The starting design is a nanobody of 124 residues, modelled against a phage head completion protein from Eubacteriales, or possibly one domain of it.

Target sequence: MRLRNLKAYTLYKAKYVLDDERNQVLDGYEEIAHIYADIQPCKGEVKVQLYGKEITKYLTVYMNIQEGVEEGLYIEANGKYYEIQAIEKWQTHMRFDIKVVV

Starting nanobody: EVQLVESGGGLVQPGGSLRLSCAASGRTSSIFIMGWYRQAPGKGRELVAGINARTGGTGYADSVKGRFTISRDNAKNTLYLQMNSLRPEDTAVYYCAFRKRYSGGPPLSEYTYWGQGTLVTVSS

The two are predicted to dock like this:
Amino acid sequence: MRLRNLKAYTLYKAKYVLDDERNQVLDGYEEIAHIYADIQPCKGEVKVQLYGKEITKYLTVYMNIQEGVEEGLYIEANGKYYEIQAIEKWQTHMRFDIKVVV
Amino acid sequence: EVQLVESGGGLVQPGGSLRLSCAASGRTSSIFIMGWYRQAPGKGRELVAGINARTGGTGYADSVKGRFTISRDNAKNTLYLQMNSLRPEDTAVYYCAFRKRYSGGPPLSEYTYWGQGTLVTVSS
């Protein structure tokens, strides 16, 4: 697969604080890296079966393999934060879905 | 939180069959997607098959469609992969993965738990 239409995005980790009941609550996002990726609507027969009607909450990311890109981190795109899901890797590139944070 | 234990891997001849099992324990009440991934020697990890826990919808990688069947036993929190007509290119460590949903805000809304893997070798 050849990667086309790579654009710059920012990789974040969530920051957390504890409330009075020792629950973790989100306290913002901390930039940890820049990535170059092709981000597209999540689509295809496999994804339709796996996500069903919720497929519109996901995007699919294609990029070259880069250390530090892991499930549970966040990408900002189109004014929204998206949470990184399980990562598939091939010879030179990686693919993963991201889910909108609401 | 969720512990996954795969079993059923082994050495098999081309054309043979194996059935993988994945037993889940721990806090399994909000599993959204269950799946099998594999990682061949020197290669990255790729999705093989998945199932939506709510709808039962299944999806398969093109390389295994028609040969592999994913299924589950909800009563036992067990995921299966029936692998038929095995080929040398199916040789890999197979990983069970359960994607759990969290209803209470941070840190994560969804997260994938992985087993330790079970080796499948297809060789003459």

Residues are numbered sequentially along each chain, not by an antibody scheme. All structures and binding effects here come from computation, not experiment.

The nanobody's CDR1 and CDR2 loops meet a target helix carrying Leu50 and Tyr51. Its CDR3 spreads from that helix across the target's strands, reaching Tyr16, Tyr58, Tyr74, Glu83 and Lys99. The framework joins in too: binder Arg45 and Leu47 hydrogen-bond through their backbones to target Lys89 and Glu88, and binder Lys65 forms a salt bridge with target Glu45.

Each round alters the current lead, initially this design, and changes carry forward only when the variant is predicted to bind better.

## Round 1: R99Y and Y111R

The variant with R99Y and Y111R should bind the target far less tightly than the starting design. In CDR3, Arg99 hydrogen-bonds to target Tyr51 and lies against it, while Tyr111 rests on target Glu71. Arginine might seem a natural partner for that glutamate, but the variant finds no reliable placement. Exchanging flexible Arg99 for a rigid ring may be the cost, though the pair cannot be separated here.

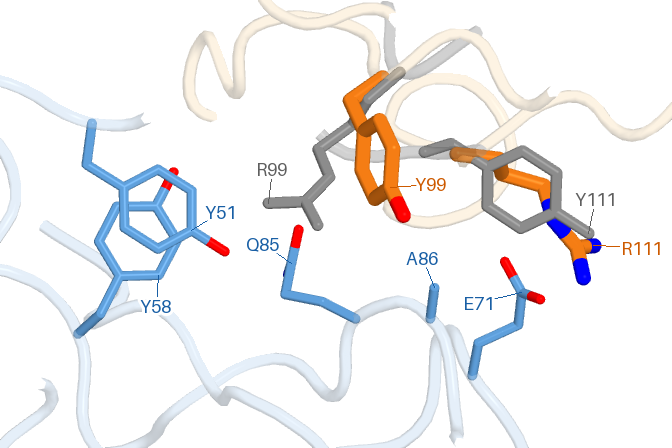
R99Y and Y111R near target Tyr51 and Glu71, with old side chains in gray, new ones in orange and target residues in blue. Here and below, any dashes link polar atoms that lie close in one sampled model; the text follows the consensus of the predictions, so the two can differ.

## Round 2: R99P and P106G

With R99P and P106G, the nanobody is predicted to grip much more weakly. Proline cannot donate the hydrogen bond that Arg99 offers target Tyr51. Further along CDR3, glycine removes the Pro106 ring that sits against target Tyr16 and Val25. Either loss could explain why the model cannot settle on a pose.

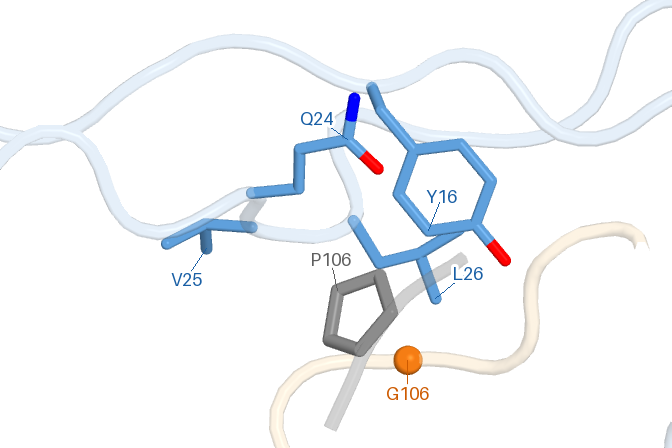
P106G beside target Tyr16, Gln24, Val25 and Leu26.

## Round 3: S109N

S109N greatly undermines the modelled interaction. Ser109 in CDR3 hydrogen-bonds to target Glu83 through both backbone and side chain. Asparagine can also donate hydrogen bonds, but its larger amide may not fit where the hydroxyl does. This change alone leaves the binding geometry uncertain.

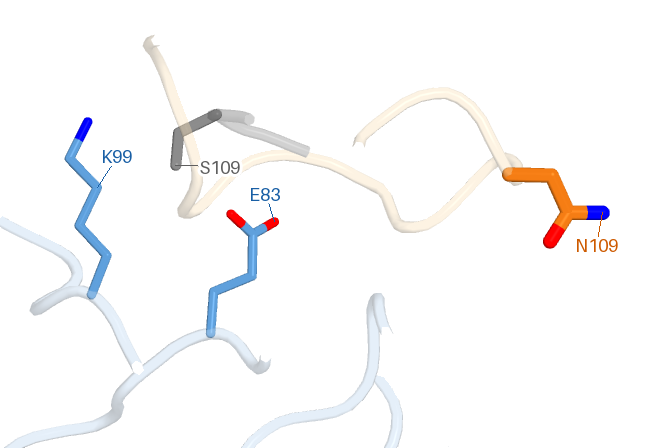
S109N near target Glu83 and Lys99, with the variant laid onto the earlier design's pose.

## Round 4: F32D and N52W

F32D and N52W are evaluated next, and give a far looser predicted binder with no dependable pose. Phe32 in CDR1 leans on target Tyr51, and Asn52 in CDR2 hydrogen-bonds to the backbone of target Leu50. Aspartate replaces an aromatic face with a charge, while tryptophan puts bulk where a small amide fits. Both plausibly disturb the hold on the helix.

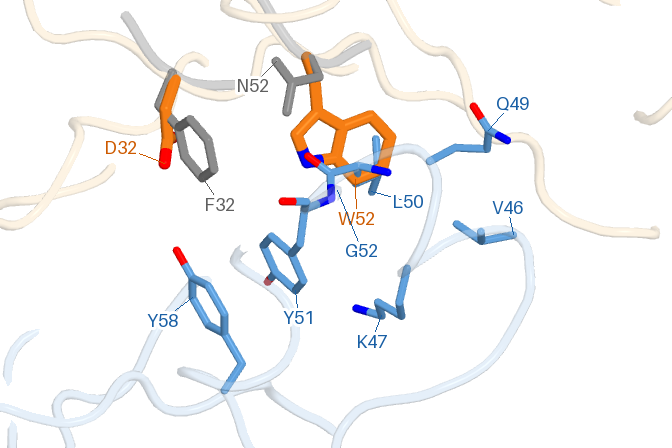
F32D and N52W near target Leu50 and Tyr51, with the variant laid onto the earlier design's pose.

## Round 5: N52D and G57P

For N52D and G57P, both in CDR2, computed binding is much lower. Aspartate keeps the shape of Asn52 but cannot donate a hydrogen bond to the backbone of target Leu50. Gly57 only grazes target Gln49, although proline could force the loop into another shape. No clear complex emerges to distinguish these possibilities.

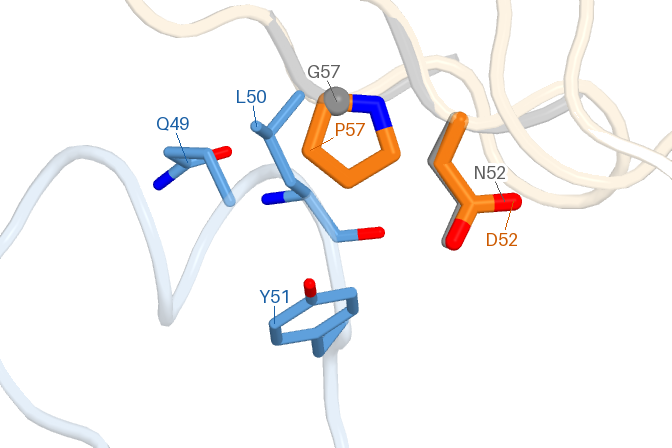
N52D and G57P near target Gln49 and Leu50, with the variant laid onto the earlier design's pose.

## Round 6: P107I

The next entry is P107I, and predicted affinity improves. Pro107 in CDR3 rests on target Tyr16, with its backbone hydrogen-bonded to target Tyr16 and Tyr74. Ile107 instead presses against target Leu26 and Tyr74. Those hydrogen bonds disappear, as does the one from the binder's Ser109 backbone to target Glu83.

A branched hydrocarbon side chain apparently covers this nonpolar patch well enough to outweigh the losses. The P107I variant becomes the current lead.

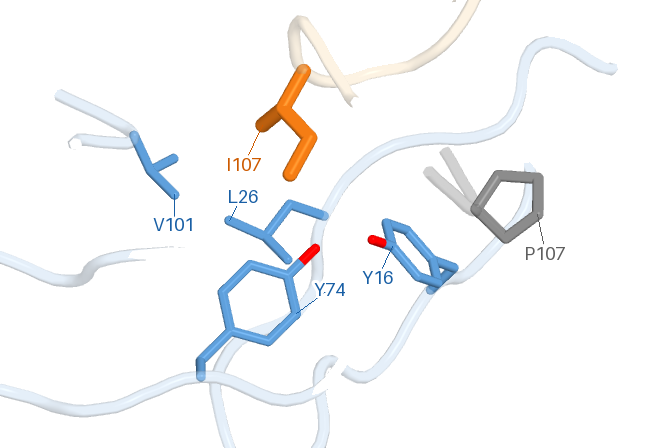
P107I among target Tyr16, Leu26, Tyr74 and Val101, with the old binder laid onto the new pose.

## Round 7: R101P

The R101P variant should bind far less tightly than the current lead. Arg101 in CDR3 forms a salt bridge with target Glu54 and a hydrogen bond to target Tyr58, although it also lies near the like charge of target Lys99. Proline removes all of these and restricts the backbone. The pose becomes uncertain, suggesting that this version of the loop accommodates the exchange poorly.

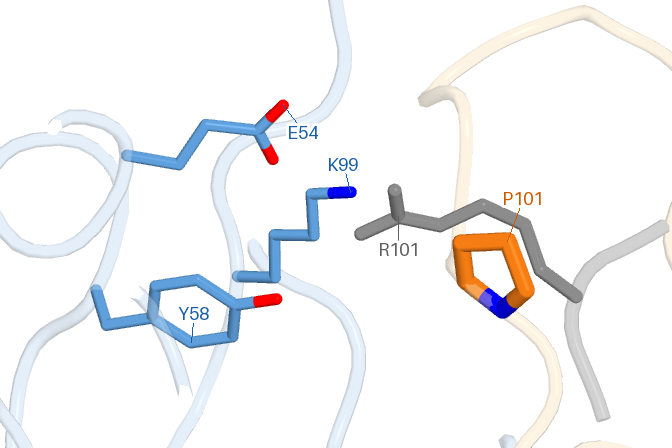
R101P near target Glu54, Tyr58 and Lys99.

## Round 8: P106V and E110R

With P106V and E110R, the expected grip is much worse and no pose is trustworthy. Binder Pro106 now lies against target Tyr16, Gln24 and Val25, and valine keeps its nonpolar character without its rigidity. Binder Glu110 forms a salt bridge with target Lys99 and hydrogen-bonds to target Tyr58. Arginine would face that lysine with a like charge, making it the likelier, though unproven, culprit.

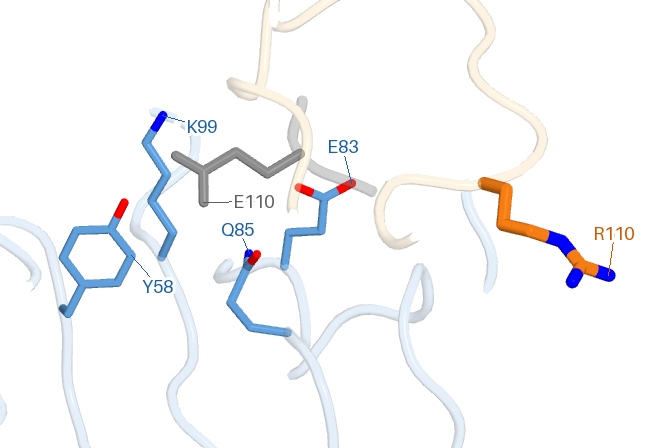
E110R near target Tyr58, Glu83 and Lys99, with the variant laid onto the earlier design's pose.

## Round 9: R101S and P106G

Together, R101S and P106G severely weaken the predicted interaction. Ser101 keeps no lasting contact with the target, giving up arginine's links to target Glu54 and Tyr58. Gly106 merely brushes target Gln24, where proline also covers target Tyr16 and Val25. Both CDR3 changes shrink the contact surface, apparently without compensation.

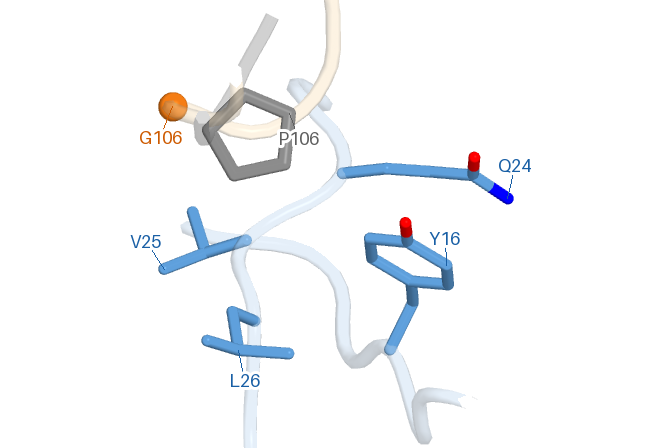
P106G beside target Tyr16, Gln24, Val25 and Leu26.

## Round 10: I51R and L108V

I51R and L108V are under evaluation, and the result is a tighter predicted binder. Position 51 in CDR2 only skims target Leu50, whether it holds isoleucine or arginine. In CDR3, the light touch of Leu108 on target Glu83 gives way to an equally light touch of Val108 on target Lys99. These contacts do not explain the gain, and neither change can be credited alone. Both join P107I in the current lead.

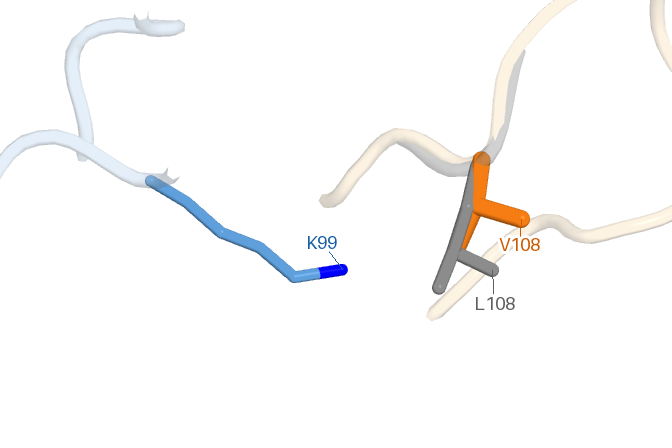
L108V near target Lys99.

## Round 11: G57P and I107A

For G57P and I107A, predicted binding drops steeply and the nanobody has no well-defined position. In the current lead, Ile107 nestles against target Tyr74 and Val101, which alanine is probably too short to cover. Proline again replaces the flexible CDR2 glycine near target Gln49, so a distorted loop could also contribute.

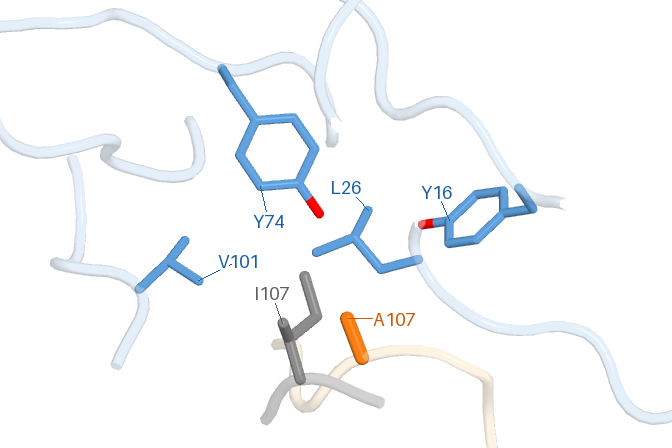
I107A among target Tyr16, Leu26, Tyr74 and Val101.

## Round 12: R99Y and Y111H

Next come R99Y and Y111H, and computed affinity worsens greatly. Binder Arg99 still hydrogen-bonds to target Tyr51 and now lies along target Gln85, whereas binder Tyr111 makes only glancing contact with target Glu71. The variant cannot be placed reliably. Since Tyr111 contributes little contact, suspicion falls mainly on losing the long arginine.

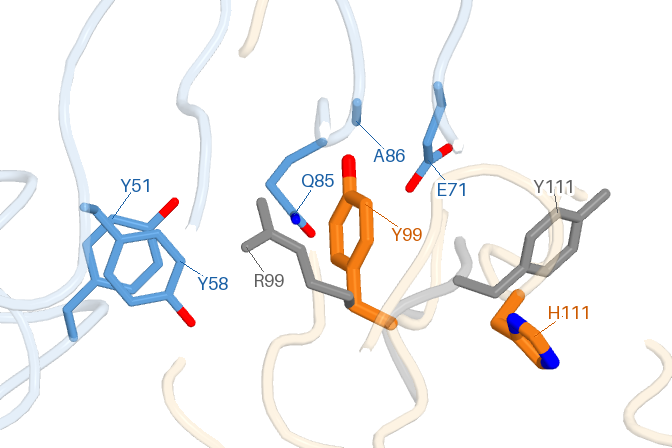
R99Y and Y111H near target Tyr51, Glu71 and Gln85, with the variant laid onto the earlier design's pose.

## Round 13: F32Y and R99P

The variant with F32Y and R99P should bind much more loosely than the current lead. Binder Phe32 sits against target Tyr51 and Glu54, and tyrosine adds only a hydroxyl to its ring. Proline is more drastic, removing the side chain that links binder position 99 to target Tyr51 and Gln85. The resulting pose is doubtful, and whether F32Y alone is tolerated remains open.

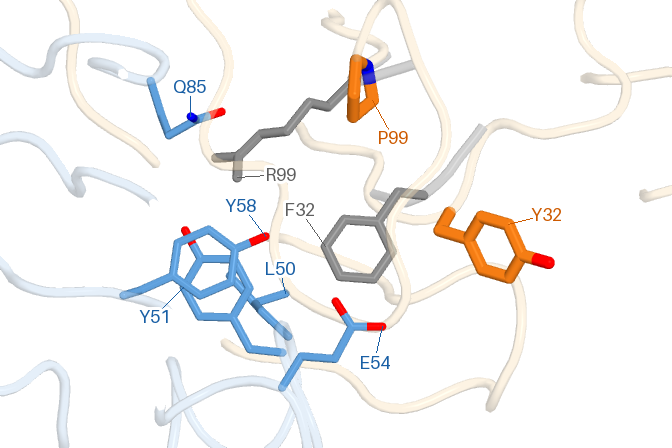
F32Y and R99P near target Tyr51, Glu54 and Gln85, with the variant laid onto the earlier design's pose.

## Round 14: F32N and R99H

With F32N and R99H, the modelled grip is far poorer, and no convincing complex forms. Both binder positions engage target Tyr51. Asparagine lacks the broad face of Phe32, and histidine can hydrogen-bond but lacks the reach of Arg99. The tyrosine may therefore lose both partners at once.

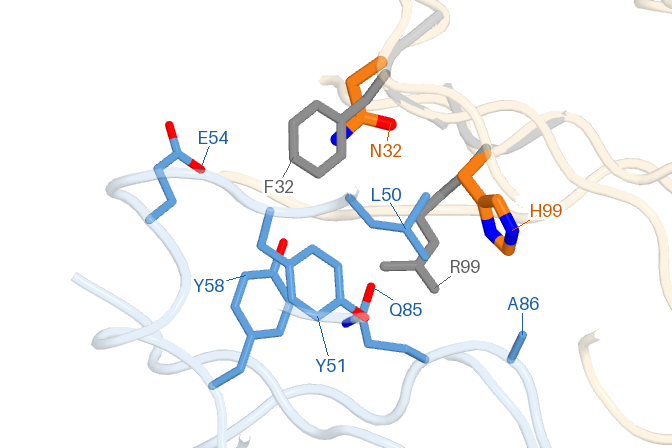
F32N and R99H near target Tyr51, Glu54 and Gln85.

## Round 15: T58N and G59I

T58N and G59I sharply undermine the computed interaction, leaving the pose unresolved. In CDR2, Thr58 grazes target Gln49, and Gly59 lies lightly against target Val46, Gln49 and Leu50. Such faint contacts explain little by their loss. Isoleucine may instead crowd the helix where glycine lets it approach, though T58N could share the blame.

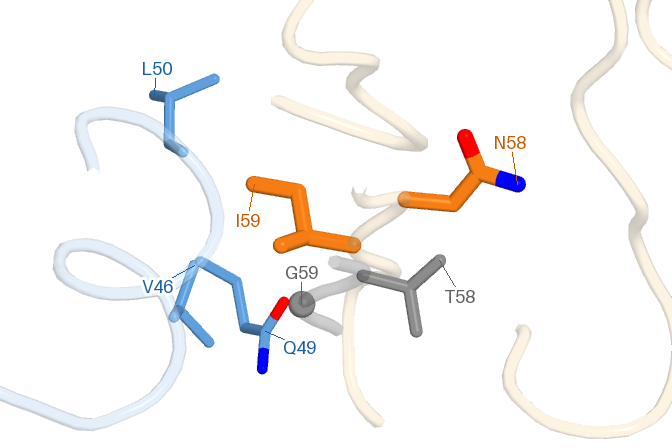
T58N and G59I near target Val46, Gln49 and Leu50.

## Round 16: I33M and E110Y

I33M and E110Y are assessed together, and yield a much looser predicted binder without a credible pose. Ile33 in CDR1 fits against target Leu50 and Tyr51, and methionine is similarly nonpolar but more flexible. Tyrosine removes the charge that pairs binder Glu110 with target Lys99. As with E110R, losing the carboxylate is a plausible cause that is not tested alone.

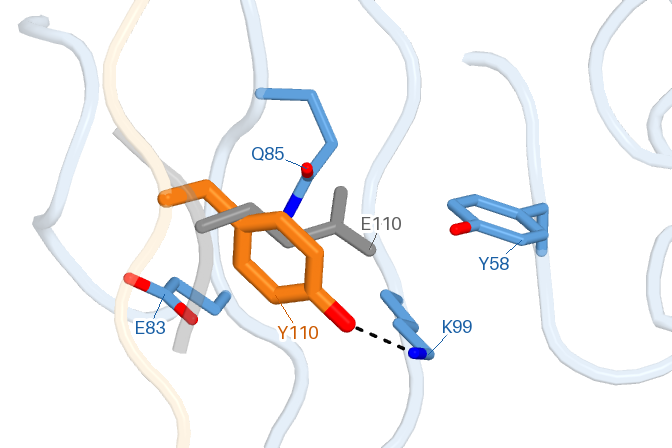
E110Y near target Tyr58, Glu83, Gln85 and Lys99.

## Round 17: R101P and Y111R

For R101P and Y111R, predicted binding is higher. Neither new residue holds a steady target contact, so the links from binder Arg101 to target Glu54 and Tyr58 go, along with its possible repulsion from target Lys99. Elsewhere, binder Trp114 takes over from Thr112 in hydrogen-bonding to target Glu71, and binder Ile107 shifts from target Val101 to Leu26.

R101P alone fares far worse in round 7, as does Y111R paired with R99Y in round 1. Here they accompany each other, plus I51R and L108V. The contacts do not fully explain the reversal, but CDR3 may settle differently in this combination. Both changes enter the current lead.

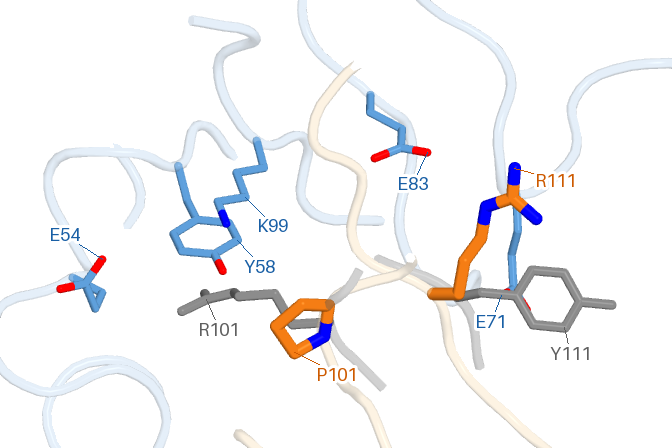
R101P and Y111R near target Glu54, Tyr58, Glu71 and Lys99.

## Round 18: R51V and N52H

The next pair is R51V and N52H, and expected affinity falls heavily, with no secure placement. Binder Arg51 hardly meets target Leu50, while binder Asn52 both rests on it and hydrogen-bonds to its backbone. Histidine's ring may not reproduce the amide's geometry. Valine also removes an arginine from an earlier favorable pair, so either change could matter.

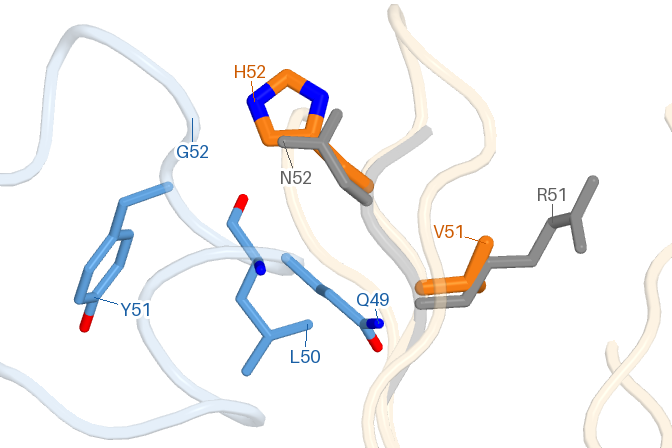
R51V and N52H near target Gln49, Leu50 and Tyr51.

## Round 19: G50L and T55N

The variant with G50L and T55N should bind far less tightly than the current lead. In CDR2, Gly50 just reaches target Leu50, and Thr55 brushes target Gln49. Adding leucine next to a target leucine looks attractive, but there may be no room for it. The model gives no firm pose, and the role of T55N is unknown.

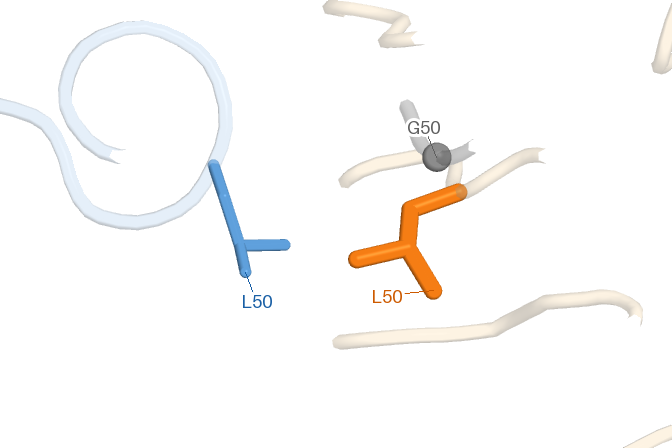
G50L beside target Leu50.

## What this target wants

The best design is the lead from round 17, carrying I51R, R101P, P107I, L108V and Y111R. It is predicted to bind far better than the starting nanobody, and its interface is modelled with confidence.

Final nanobody: EVQLVESGGGLVQPGGSLRLSCAASGRTSSIFIMGWYRQAPGKGRELVAGRNARTGGTGYADSVKGRFTISRDNAKNTLYLQMNSLRPEDTAVYYCAFRKPYSGGPIVSERTYWGQGTLVTVSS

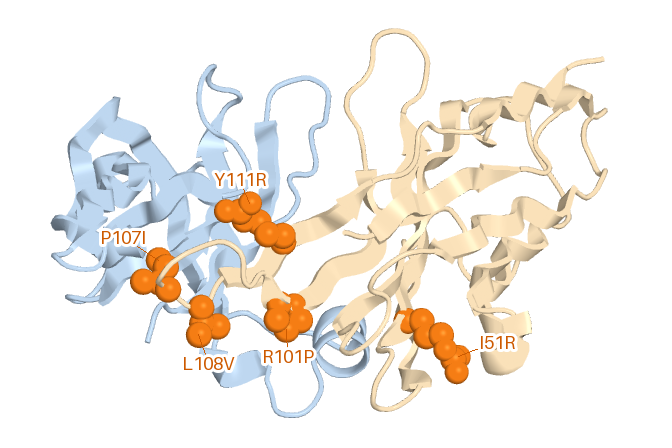
The whole final complex, with the target in pale blue, the binder in pale orange and side chains that differ from the start as orange spheres.

Around target Leu50 and Tyr51, the predictions favor aromatic Phe32, nonpolar Ile33, the compact amide of Asn52 and the long hydrogen-bond donor Arg99 on the binder. Across the strands, they favor binder Pro106 against target Tyr16, Gln24 and Val25, and acidic Glu110 against target Tyr58 and Lys99. These preferences are inferred from paired changes. The clearest isolated gain is branched, nonpolar Ile107 against target Leu26 and Tyr74.

The framework completes the modelled interface. Binder Tyr37, Arg45, Glu46 and Leu47 line the target loop from Ala86 to Trp90, and binder Trp114 reaches target Glu71, although none of these is varied.

The predictions disfavor reversing or removing the charge at binder position 110, shrinking 106 or 107, and replacing the CDR2 glycines with bulky or rigid residues. Asparagine at 109 also fares badly in the starting design. They favor Pro101 only in combination with other changes, so its benefit should not be assumed in a different loop.